# Fitting a helical minibinder to 1-deoxy-D-xylulose-5-phosphate synthase

This site on bacterial 1-deoxy-D-xylulose-5-phosphate synthase poses a problem of mixed chemistry. A helix and its neighbouring strand and loops place small and hydrophobic residues among amides, hydroxyls and charges. A binder has to cover the greasy surface while leaving the polar groups either a partner or access to water.

The target sequence is: MRRAFTEALSEAAERDERVIFLTGDLGYGVFDDFIARFGPRYINVGVAEAQLVNTAAGLAREGFRPIVYSIASFMTGRPFEQIRFSVGYPRLPVVIVGAGGGFCYGKSGVSHHAADDFALMGLIPGMTVVAPGDPGEIRALLPQMLQLPGPSYVRIGKFGEPAYDAEAPVLLGRARMLRDGGRLAVLTLGEMAPAALDALSELARDGITPVLCHFHTLTPLDTEALEVLAAKADTWIVVEEAAPRGALFSAVRDWLHATGSRIRLQRLGPGSDLVLGNPDREELRHAVGFDTPAIIRACRAEWPSGRSPS

The starting design, a 64-residue minibinder, is: MSRILRILIRILKSNGYSDEELKKHSDFIRKLARAIEYAAKLNDPSNVKEFIQIFVKLFRSYIS

Structure prediction before any mutation:
């Protein structure tokens, strides 16, 4: 995903002189190719994310389109006050990029884990919260985010995942039906989409065909997609690499409650406890129970007995 | 002319920019001075020198 982000950023900056990319003193080797291609528009502001955010706020107020980038845990946690007061309250068009969200930096330990980045950014009124699932989605969404009148946050992965079917247009705020089906729905946030696609491919061999709805946009929530899912399935499983509060599960639960729905809602994702030690991302997903095998087991357990026509 | 705009122009001259180069980019320099003022007010006015240095780097990058 990071390569696709870098390419989309370069294209945006070539088209629009207002685009300014700002980062701290992090990941020097990671950006060498980008700095060579993008040097006039690249600014390293040092180590303080608070200065990064306030610089971006000043630029956005003057009609620039700043994009701020750091490790997701640092980008959302350290400058949260500045994001809320300097960017959110004035509704300034700053794009905030959190690299390596969830357990993407699992081996670096709890200081780098960003399960709560969506929750933190979602608390800020007017913040658009974006979670691309593959390289194609970040390429399509970044230009759309740069056209927003207000602030936005995007979590991007450390490595590029293989593109899944990109024939349908990727539209900000609109969920994607990646697999047709019914009786059971699987709802994915961000980078959980590939794992769910693998799970559904396996389940199809046994005649288990849930509908798969992928959310690359957490805020605003695509409630039209939820209405479509309600007509297709009465048991929903949300799969998210995020804290149990303030992400897709929370947003869907609140919508189901507000509409008086009887849909049975379940969640696969991290719990409230910190994951100690330094397991890698796949070890973490396995140990916590939201990897591809866990999705398969949950779908088998929830699949209705007997056949219904669709 | 604002105090921050005067300081920004003085620092740009000390970094080798001619009066003609600064005049050519005067609207951009004024935008940067206003951006510095806003950024400093949001944080702590004592940080204004740090923001000026950041925006001098921005000016150099943008016009190159």
């Amino acid at each position: 995903m990071r390569r696709a982000f870098t390419e989309a950023l370069s294209e945006a900056a070539e088209r629009d002189e207002r685009v300014i990319f700002l980062t701290g003193d992090l990941g020097y080797g990671v950006f060498d190719d980008f700095i060579a291609r993008f040097g006039p528009r690249y600014i390293n502001v040092g180590v303080a994310e608070a200065q990064l955010v306030n610089t971006a706020a000043g630029l956005a107020r003057e009609g620039f389109r700043p994009i701020v980038y750091s490790i997701a845990s640092f980008m959302t946690g350290r400058p949260f006050e500045q994001i809320r007061f300097s960017v959110g309250y004035p509704r300034l068009p700053v794009v905030i990029v959190g690299a390596g969200g969830g357990f993407c930096y699992g081996k670096s330990g709890v200081s780098h884990h960003a399960a709560d980045d969506f929750a933190l950014m979602g608390l800020i009124p007017g913040m658009t919260v974006v979670a691309p699932g593959d390289p194609g989605e970040i390429r399509a969404l970044l230009p759309q985010m740069l056209q927003l009148p207000g602030p936005s946050y995007v979590r991007i992965g450390k490595f590029g995942e293989p593109a899944y079917d990109a024939e349908a247009p990727v539209l900000l705020g609109r969920a994607r039906m990646l697999r047709d089906g019914g009786r059971l729905a699987v709802l994915t946030l961000g980078e959980m989409a590939p794992a769910a696609l693998d799970a559904l491919s396996e389940l199809a061999r046994d005649g288990i065909t849930p509908v798969l709805c992928h959310f690359h946009t957490l805020t605003p929530l695509d409630t039209e997609a939820l209405e479509v899912l309600a007509a297709k399935a009465d048991t929903w499983i949300v799969v998210e690499e995020a804290a149990p509060r303030g992400a897709l599960f929370s947003a869907v639960r609140d919508w189901l409650h507000a509409t008086g729905s009887r849909i049975r809602l379940q969640r696969l994702g991290p719990g409230s406890d910190l994951v100690l030690g330094n397991p890698d991302r796949e070890e973490l997903r396995h140990a916590v129970g939201f990897d591809t095998p866990a999705i398969i087991r949950a779908c088998r357990a929830e699949w209705p007995s007997g056949r219904s026509p669709s | 002319m604002s105090r921050i705009l005067r300081i920004l122009i003085r620092i740009l001259k000390s970094n080798g920019y001619s009066d003609e180069e600064l005049k050519k980019h005067s609207d951009f320099i004024r935008k940067l001075a206003r951006a510095i003022e806003y950024a400093a007010k949001l944080n702590d006015p004592s940080n204004v020198k740090e923001f000026i240095q950041i925006f001098v780097k921005l000016f150099r990058s943008y016009i190159s």

All structures and binding effects described here come from computational prediction, and none is an experimental measurement. The binder meets the target through its second and third helices and the loop between them. Each trial mutates the best design so far, called the incumbent, and is compared with it.

## Tyrosine 38 to asparagine and lysine 57 to phenylalanine

Changing tyrosine 38 to asparagine and lysine 57 to phenylalanine is predicted to weaken binding. In the starting design, Tyr38 on the second helix lies against target Ala57, Gly58, Arg61 and Leu92, while binder Lys57 on the third only grazes target Asn44. The variant cannot be placed reliably. Losing the broad ring is the likelier cause, though the trial does not separate the mutations, and neither is kept.

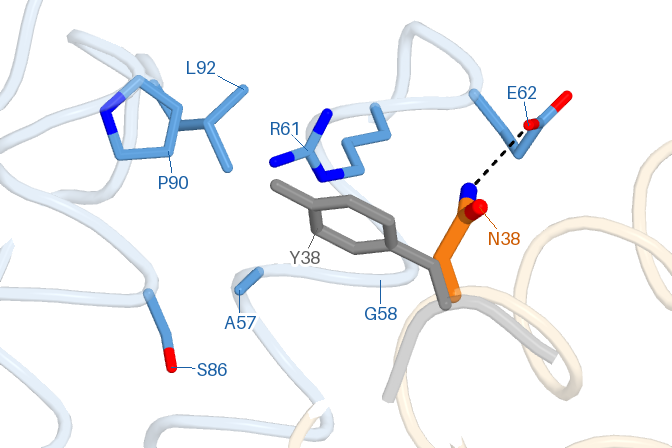
Binder tyrosine 38 to asparagine, with the old side chain in gray, the new one in orange and target residues including Ala57, Gly58, Arg61 and Leu92 in blue. Dashes in these pictures mark polar contacts in a single prediction; the discussion ignores those that don't recur across predictions.

## Tyrosine 62 to alanine

With tyrosine 62 changed to alanine, the design ranks lower and is set aside. Tyr62, near the end of the binder's third helix, hydrogen bonds to the backbone of target Glu17 and rests on target Ile20. The variant's position is uncertain, but a methyl group cannot make that hydrogen bond and probably covers less surface.

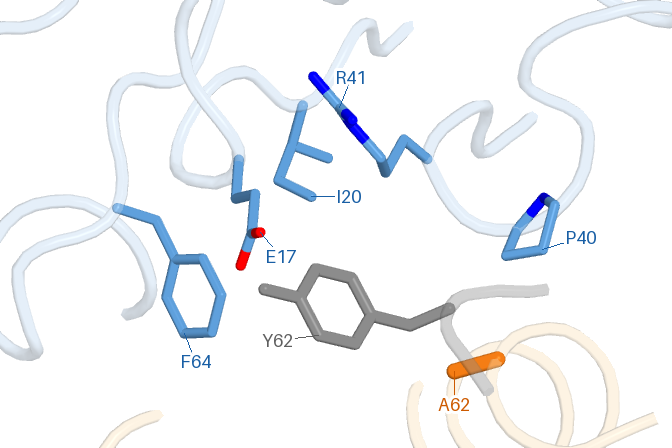
Binder tyrosine 62 to alanine, near target Glu17, Ile20, Pro40 and Arg41.

## Phenylalanine 55 to leucine and tyrosine 62 to arginine

A variant with phenylalanine 55 to leucine and tyrosine 62 to arginine is expected to be a weaker binder, so the incumbent stays. The mutations remove the third-helix ring that covers target Thr55 and Leu59, along with the one reaching target Glu17 and Ile20. Either loss could matter, and there is no dependable model of the new contacts.

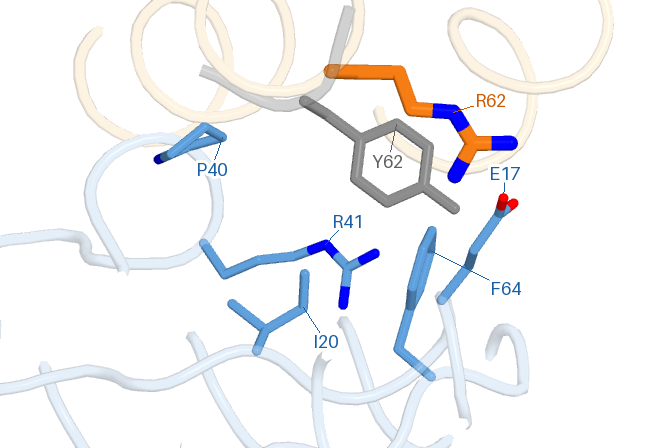
Binder tyrosine 62 to arginine, with the variant overlaid on the earlier design's pose beside target Glu17, Ile20 and Arg41.

## Lysine 31 to arginine and tyrosine 62 to glutamine

Mutating lysine 31 to arginine and tyrosine 62 to glutamine leaves predicted binding about the same. On the binder's second helix, Lys31 only brushes target Glu62, whereas arginine hydrogen bonds to that residue's backbone and leans on target Phe64. Binder Gln62 loses the tyrosine's hydrogen bond and merely skims target Ile20, Pro40 and Arg41. A gain at one position may offset a loss at the other. Neither mutation is carried forward.

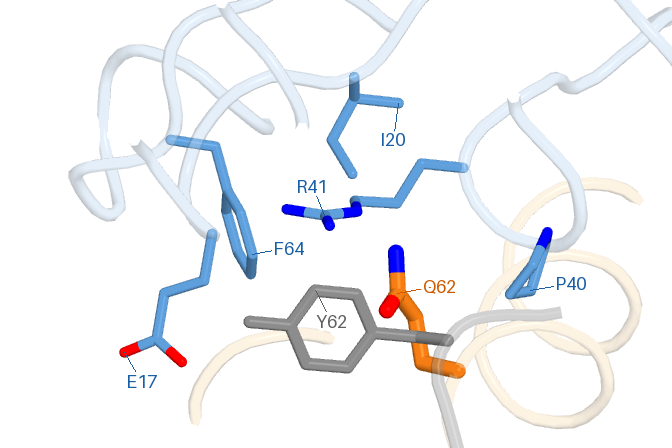
Binder tyrosine 62 to glutamine, with target Glu17, Ile20, Pro40 and Arg41.

## Phenylalanine 55 to tyrosine

Phenylalanine 55 to tyrosine ranks about level with the incumbent and is not adopted. The ring still covers target Thr55 and Leu59, and its new hydroxyl hydrogen bonds to the Thr55 backbone. That bond plausibly does no more than repay the cost of taking the hydroxyl out of water.

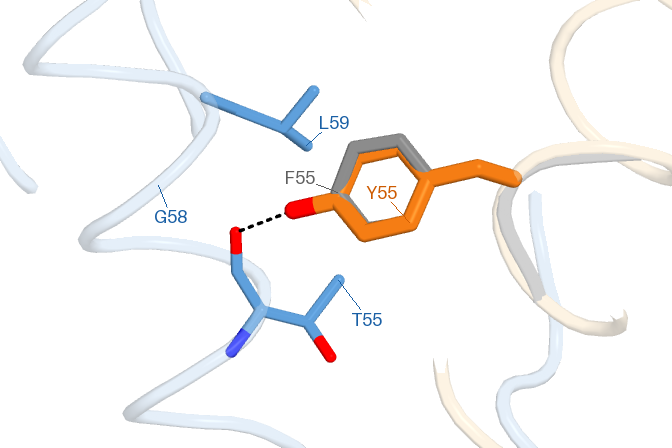
Binder phenylalanine 55 to tyrosine, beside target Thr55, Gly58 and Leu59.

## Alanine 39 to glycine and glutamate 50 to methionine

Together, alanine 39 to glycine and glutamate 50 to methionine make little difference to the ranking, and the incumbent remains. Beforehand, binder Ala39 sits against target Asn54, and binder Glu50 hydrogen bonds to target Gln51. The variant has no trustworthy placement, so the contacts cannot explain why the changes appear tolerated.

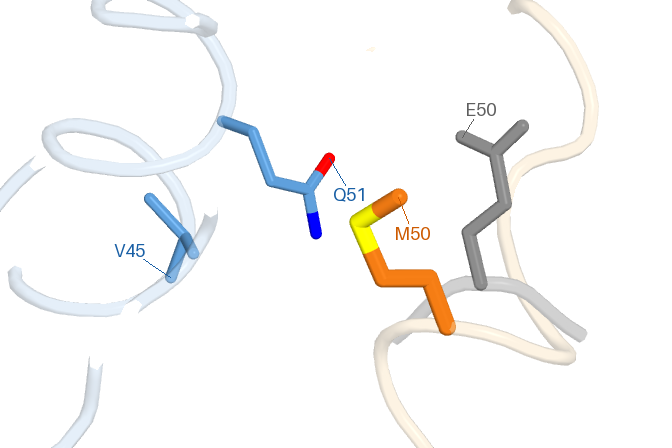
Binder glutamate 50 to methionine, near target Val45 and Gln51.

## Phenylalanine 28 to leucine and lysine 31 to tyrosine

After phenylalanine 28 to leucine and lysine 31 to tyrosine, predicted binding is weaker, and both are dropped. In the incumbent's second helix, Phe28 meets target Phe64 and Lys31 lightly touches target Glu62. Breaking up the aromatic pair may be costly, or the new tyrosine may fit poorly. The modelled complex is too uncertain to say.

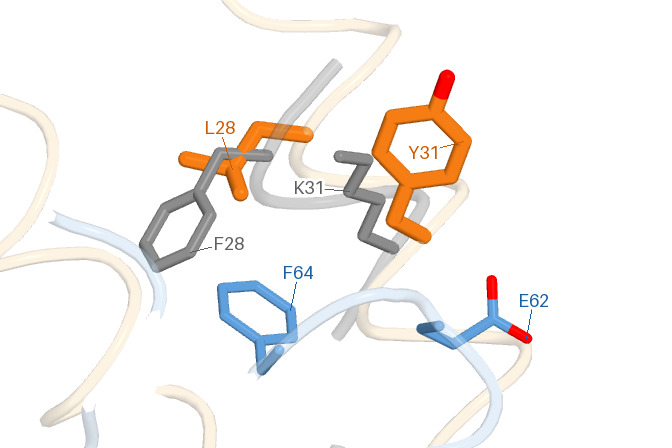
Binder lysine 31 to tyrosine and phenylalanine 28 to leucine, with target Glu62 and Phe64.

## Arginine 34 to valine and tyrosine 62 to aspartate

The design carrying arginine 34 to valine and tyrosine 62 to aspartate is predicted to bind worse and is discarded. Binder Arg34, on the second helix, lies along target Glu62 and forms a salt bridge with it, which valine cannot do. Aspartate is also a poor substitute for a ring against target Ile20. With no reliable structure for the variant, both explanations remain inferences.

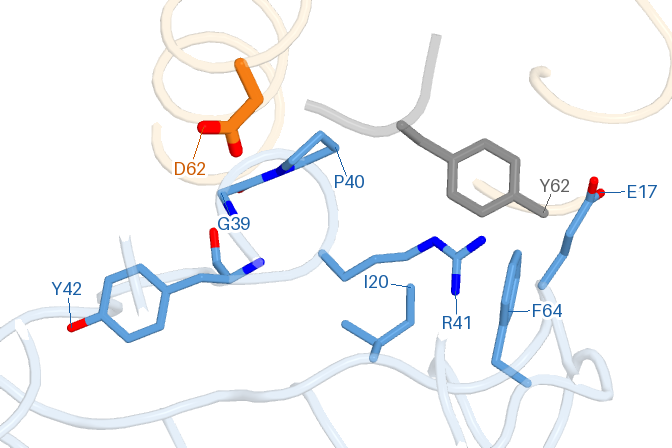
Binder tyrosine 62 to aspartate, with the variant superimposed on the earlier design's pose near target Glu17, Ile20, Pro40 and Arg41.

## Phenylalanine 28 to proline and tyrosine 38 to aspartate

Combining phenylalanine 28 to proline with tyrosine 38 to aspartate gives a design that ranks lower, leaving the starting sequence as incumbent. The binder loses its rings against target Phe64 and the patch around target Gly58, and no clear binding arrangement emerges. Proline may also disturb the second helix, while aspartate would bring a charge to a largely nonpolar patch.

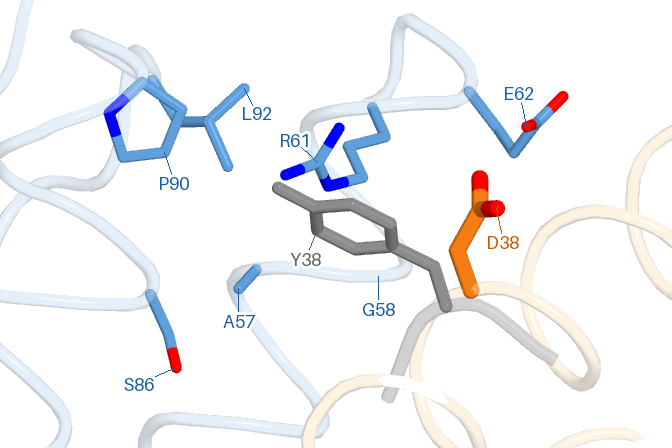
Binder tyrosine 38 to aspartate, among target Ala57, Gly58, Arg61 and Leu92.

## Asparagine 43 to glycine and phenylalanine 51 to tyrosine

Changing asparagine 43 to glycine and phenylalanine 51 to tyrosine is predicted to strengthen binding. On the binder's third helix, Tyr51 keeps the ring's contacts with target Gln51 and Asn54 and adds a hydrogen bond to Asn54. A hydroxyl plausibly suits this amide-lined surface. Binder loop position 43 only grazes target Asn54 before and after, but glycine could ease the turn, so the credit cannot be assigned. Both mutations enter the incumbent.

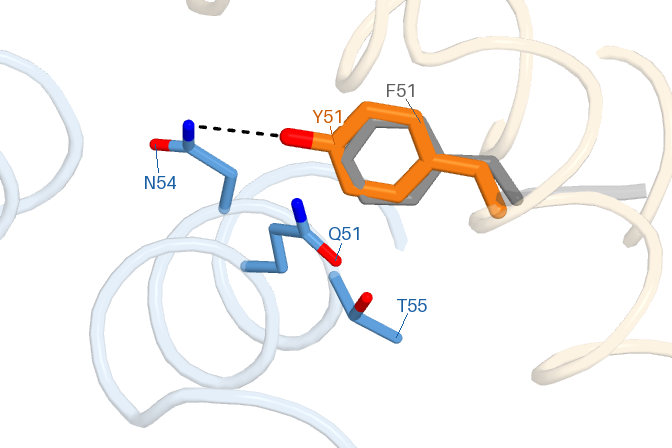
Binder phenylalanine 51 to tyrosine, beside target Gln51, Asn54 and Thr55.

## Leucine 42 to methionine

With leucine 42 changed to methionine, the design ranks higher and becomes the incumbent. In the binder's loop, leucine contacts target Phe85 and Ser86, while methionine retains only Ser86. Elsewhere, binder Tyr38 gains a hydrogen bond to the backbone of target Ser86, and binder Lys31 settles against target Glu62. The flexible, unbranched side chain may allow the second helix to seat better.

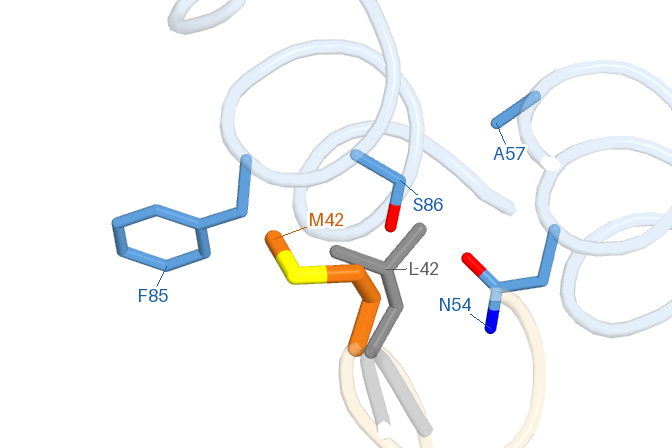
Binder leucine 42 to methionine, with target Asn54, Ala57, Phe85 and Ser86.

## Tyrosine 38 to leucine

Tyrosine 38 to leucine yields a design predicted to bind far worse, so tyrosine stays. In the incumbent, it spans target Ala57, Gly58, Arg61 and Leu92 and hydrogen bonds to the backbone of target Ser86. The variant cannot be positioned with confidence, but this lone mutation suggests that hydrophobicity is not enough here. Leucine lacks the flat face, the reach and the hydroxyl.

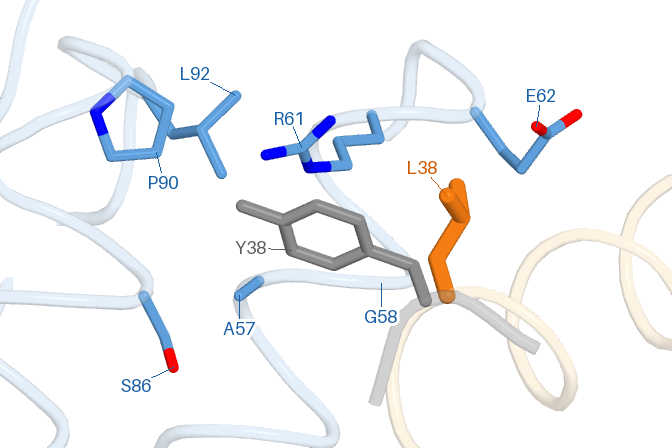
Binder tyrosine 38 to leucine, among target Ala57, Gly58, Arg61, Ser86 and Leu92.

## Arginine 34 to tyrosine and tyrosine 62 to isoleucine

Pairing arginine 34 to tyrosine with tyrosine 62 to isoleucine is predicted to weaken binding, and neither is retained. Binder Tyr34 still touches target Glu62, but the salt bridge disappears, as does binder Lys31's contact with that glutamate. In the incumbent, Tyr62 now lies against target Arg41 and shares a backbone-to-backbone hydrogen bond with target Pro40, whereas isoleucine simply rests on Pro40. The lost charge pair is a plausible cause, though either mutation could contribute.

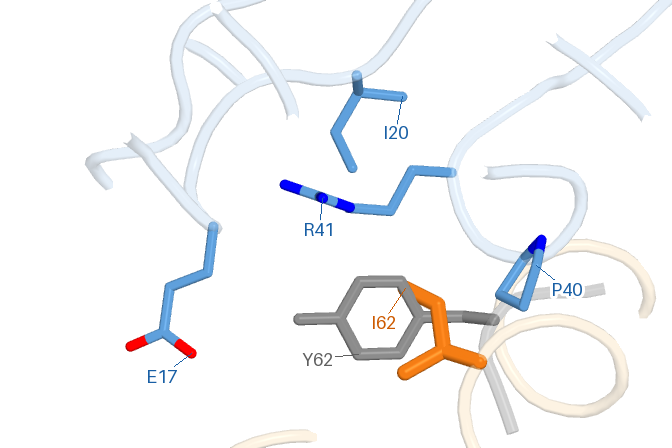
Binder tyrosine 62 to isoleucine, near target Glu17, Ile20, Pro40 and Arg41.

## Proline 45 to aspartate and asparagine 47 to threonine

A variant with proline 45 to aspartate and asparagine 47 to threonine is expected to be a stronger binder and takes over as incumbent. Both positions lie near the start of the third helix. Neither new residue holds a steady target contact, and the asparagine's faint touch on target Gln51 goes. Binder Lys41, however, now meets target Phe85 and hydrogen bonds to target Ser86, which binder Met42 releases. The effect seems indirect, perhaps through a reshaped loop or aspartate's favorable charge at a helix's amino end.

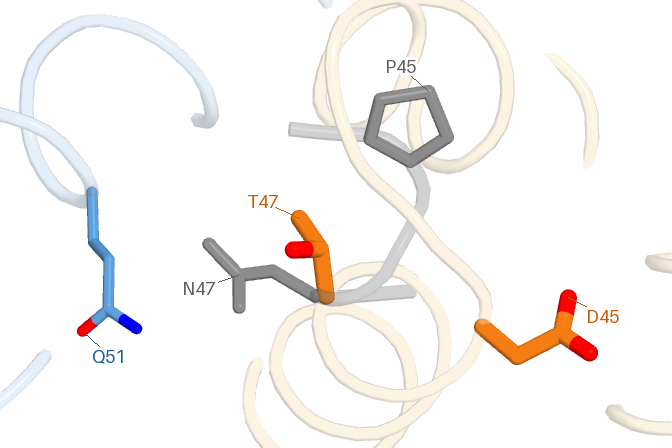
Binder asparagine 47 to threonine and proline 45 to aspartate, with target Gln51.

## Serine 46 to methionine

After serine 46 to methionine, predicted binding is weaker, and serine is kept. Binder Ser46, early in the third helix, has no lasting target contact, while methionine reaches target Gln51. Binder Met42 also regains target Ser86. In exchange, binder Glu50 loses its hydrogen bond to target Gln51, and binder Lys41 loses its hold on target Phe85 and Ser86. The added bulk appears to displace more useful interactions than it supplies.

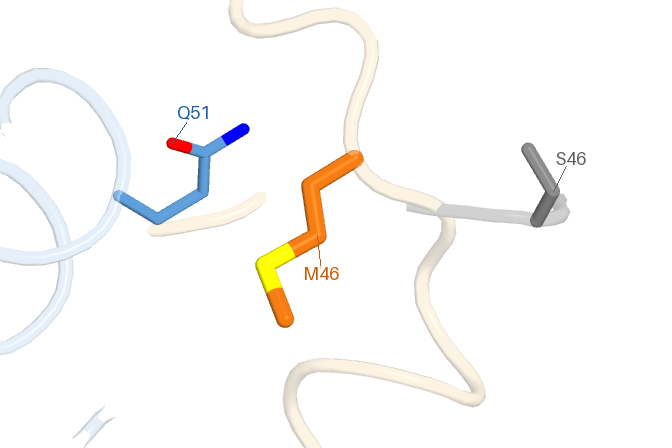
Binder serine 46 to methionine beside target Gln51, with the old binder overlaid on the new pose.

## Lysine 57 to aspartate and tyrosine 62 to arginine

The combination of lysine 57 to aspartate and tyrosine 62 to arginine ranks lower and is not carried forward. Aspartate gives up the lysine's light contact with target Ile43 and Asn44. Binder Tyr62 by now only skims target Pro40, and arginine in its place hydrogen bonds to the backbone of target Glu17 but comes close to target Arg41, where like charges may repel.

Other contacts shift too. Binder Leu58 trades target Leu59 for Ile20, binder Lys41 loses its hydrogen bond to target Ser86, and binder Met42 loses a contact it has with target Phe85 in the incumbent. No single cause is isolated.

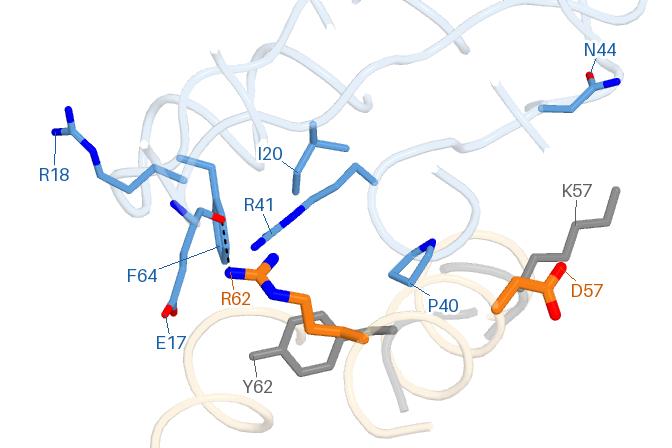
Binder tyrosine 62 to arginine and lysine 57 to aspartate, with target Glu17, Pro40, Arg41 and Asn44.

## Glutamine 53 to asparagine and isoleucine 54 to leucine

With glutamine 53 to asparagine and isoleucine 54 to leucine, the design is predicted to bind worse, and the incumbent stands. On the binder's third helix, position 53 makes no steady target contact in either form. Binder Ile54 touches target Val45 and Gln51, whereas leucine touches target Ile43 and Val45. Isoleucine's shape may fit better, although asparagine's weaker preference for helices could also matter.

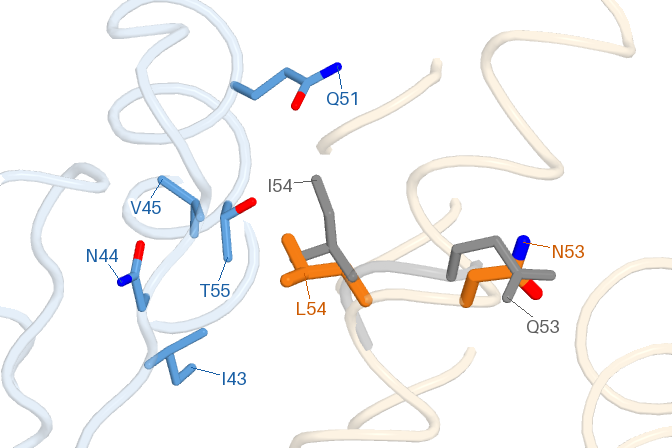
Binder isoleucine 54 to leucine and glutamine 53 to asparagine, near target Ile43, Val45 and Gln51.

## The resulting design

The best design overall is: MSRILRILIRILKSNGYSDEELKKHSDFIRKLARAIEYAAKMGDDSTVKEYIQIFVKLFRSYIS

It carries leucine 42 to methionine, asparagine 43 to glycine, proline 45 to aspartate, asparagine 47 to threonine and phenylalanine 51 to tyrosine. It ranks far higher than the starting design, and its interface is predicted with confidence.

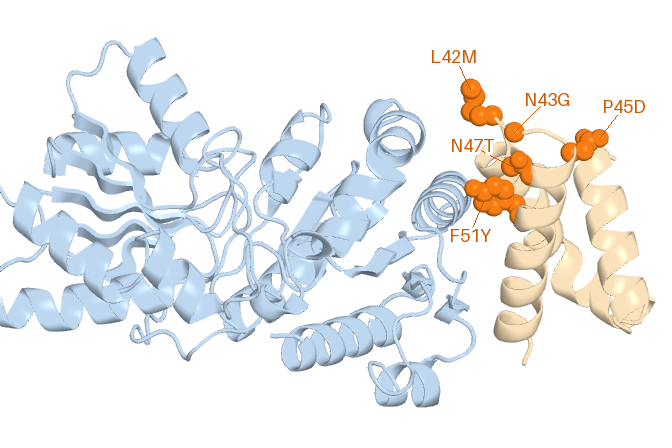
The whole final complex, with the target in pale blue, the binder in pale orange and the side chains that differ from the start as orange spheres.

## What this target wants from a binder

On the second helix, the predictions most clearly favor tyrosine at position 38, with its ring over target Ala57 and Gly58 and a hydrogen bond to the backbone of target Ser86. They also support an aromatic residue at 28 against target Phe64 and a positive charge at 34 against target Glu62, though that evidence comes from paired mutations.

On the third helix, the favored design places Tyr51 against the target's Gln51 and Asn54 amides, with binder Glu50 hydrogen bonding alongside. Hydrophobic binder residues Ile54, Phe55 and Leu58 cover target Ile43, Val45, Thr55 and Leu59, and tyrosine serves about equally at binder position 55. No variant replacing binder Tyr62 ranks higher, although that residue has no steady contact in the final model.

Around the connecting loop, the predictions favor methionine at 42 and, as parts of pairs, glycine at 43, aspartate at 45 and threonine at 47. In this arrangement, binder Lys41 reaches target Phe85 and Ser86.

The predictions disfavor removing the ring at 38, trimming 62 to alanine and placing methionine at 46, and more tentatively putting a positive charge beside target Arg41. A new contact is best judged together with whatever it displaces across the interface.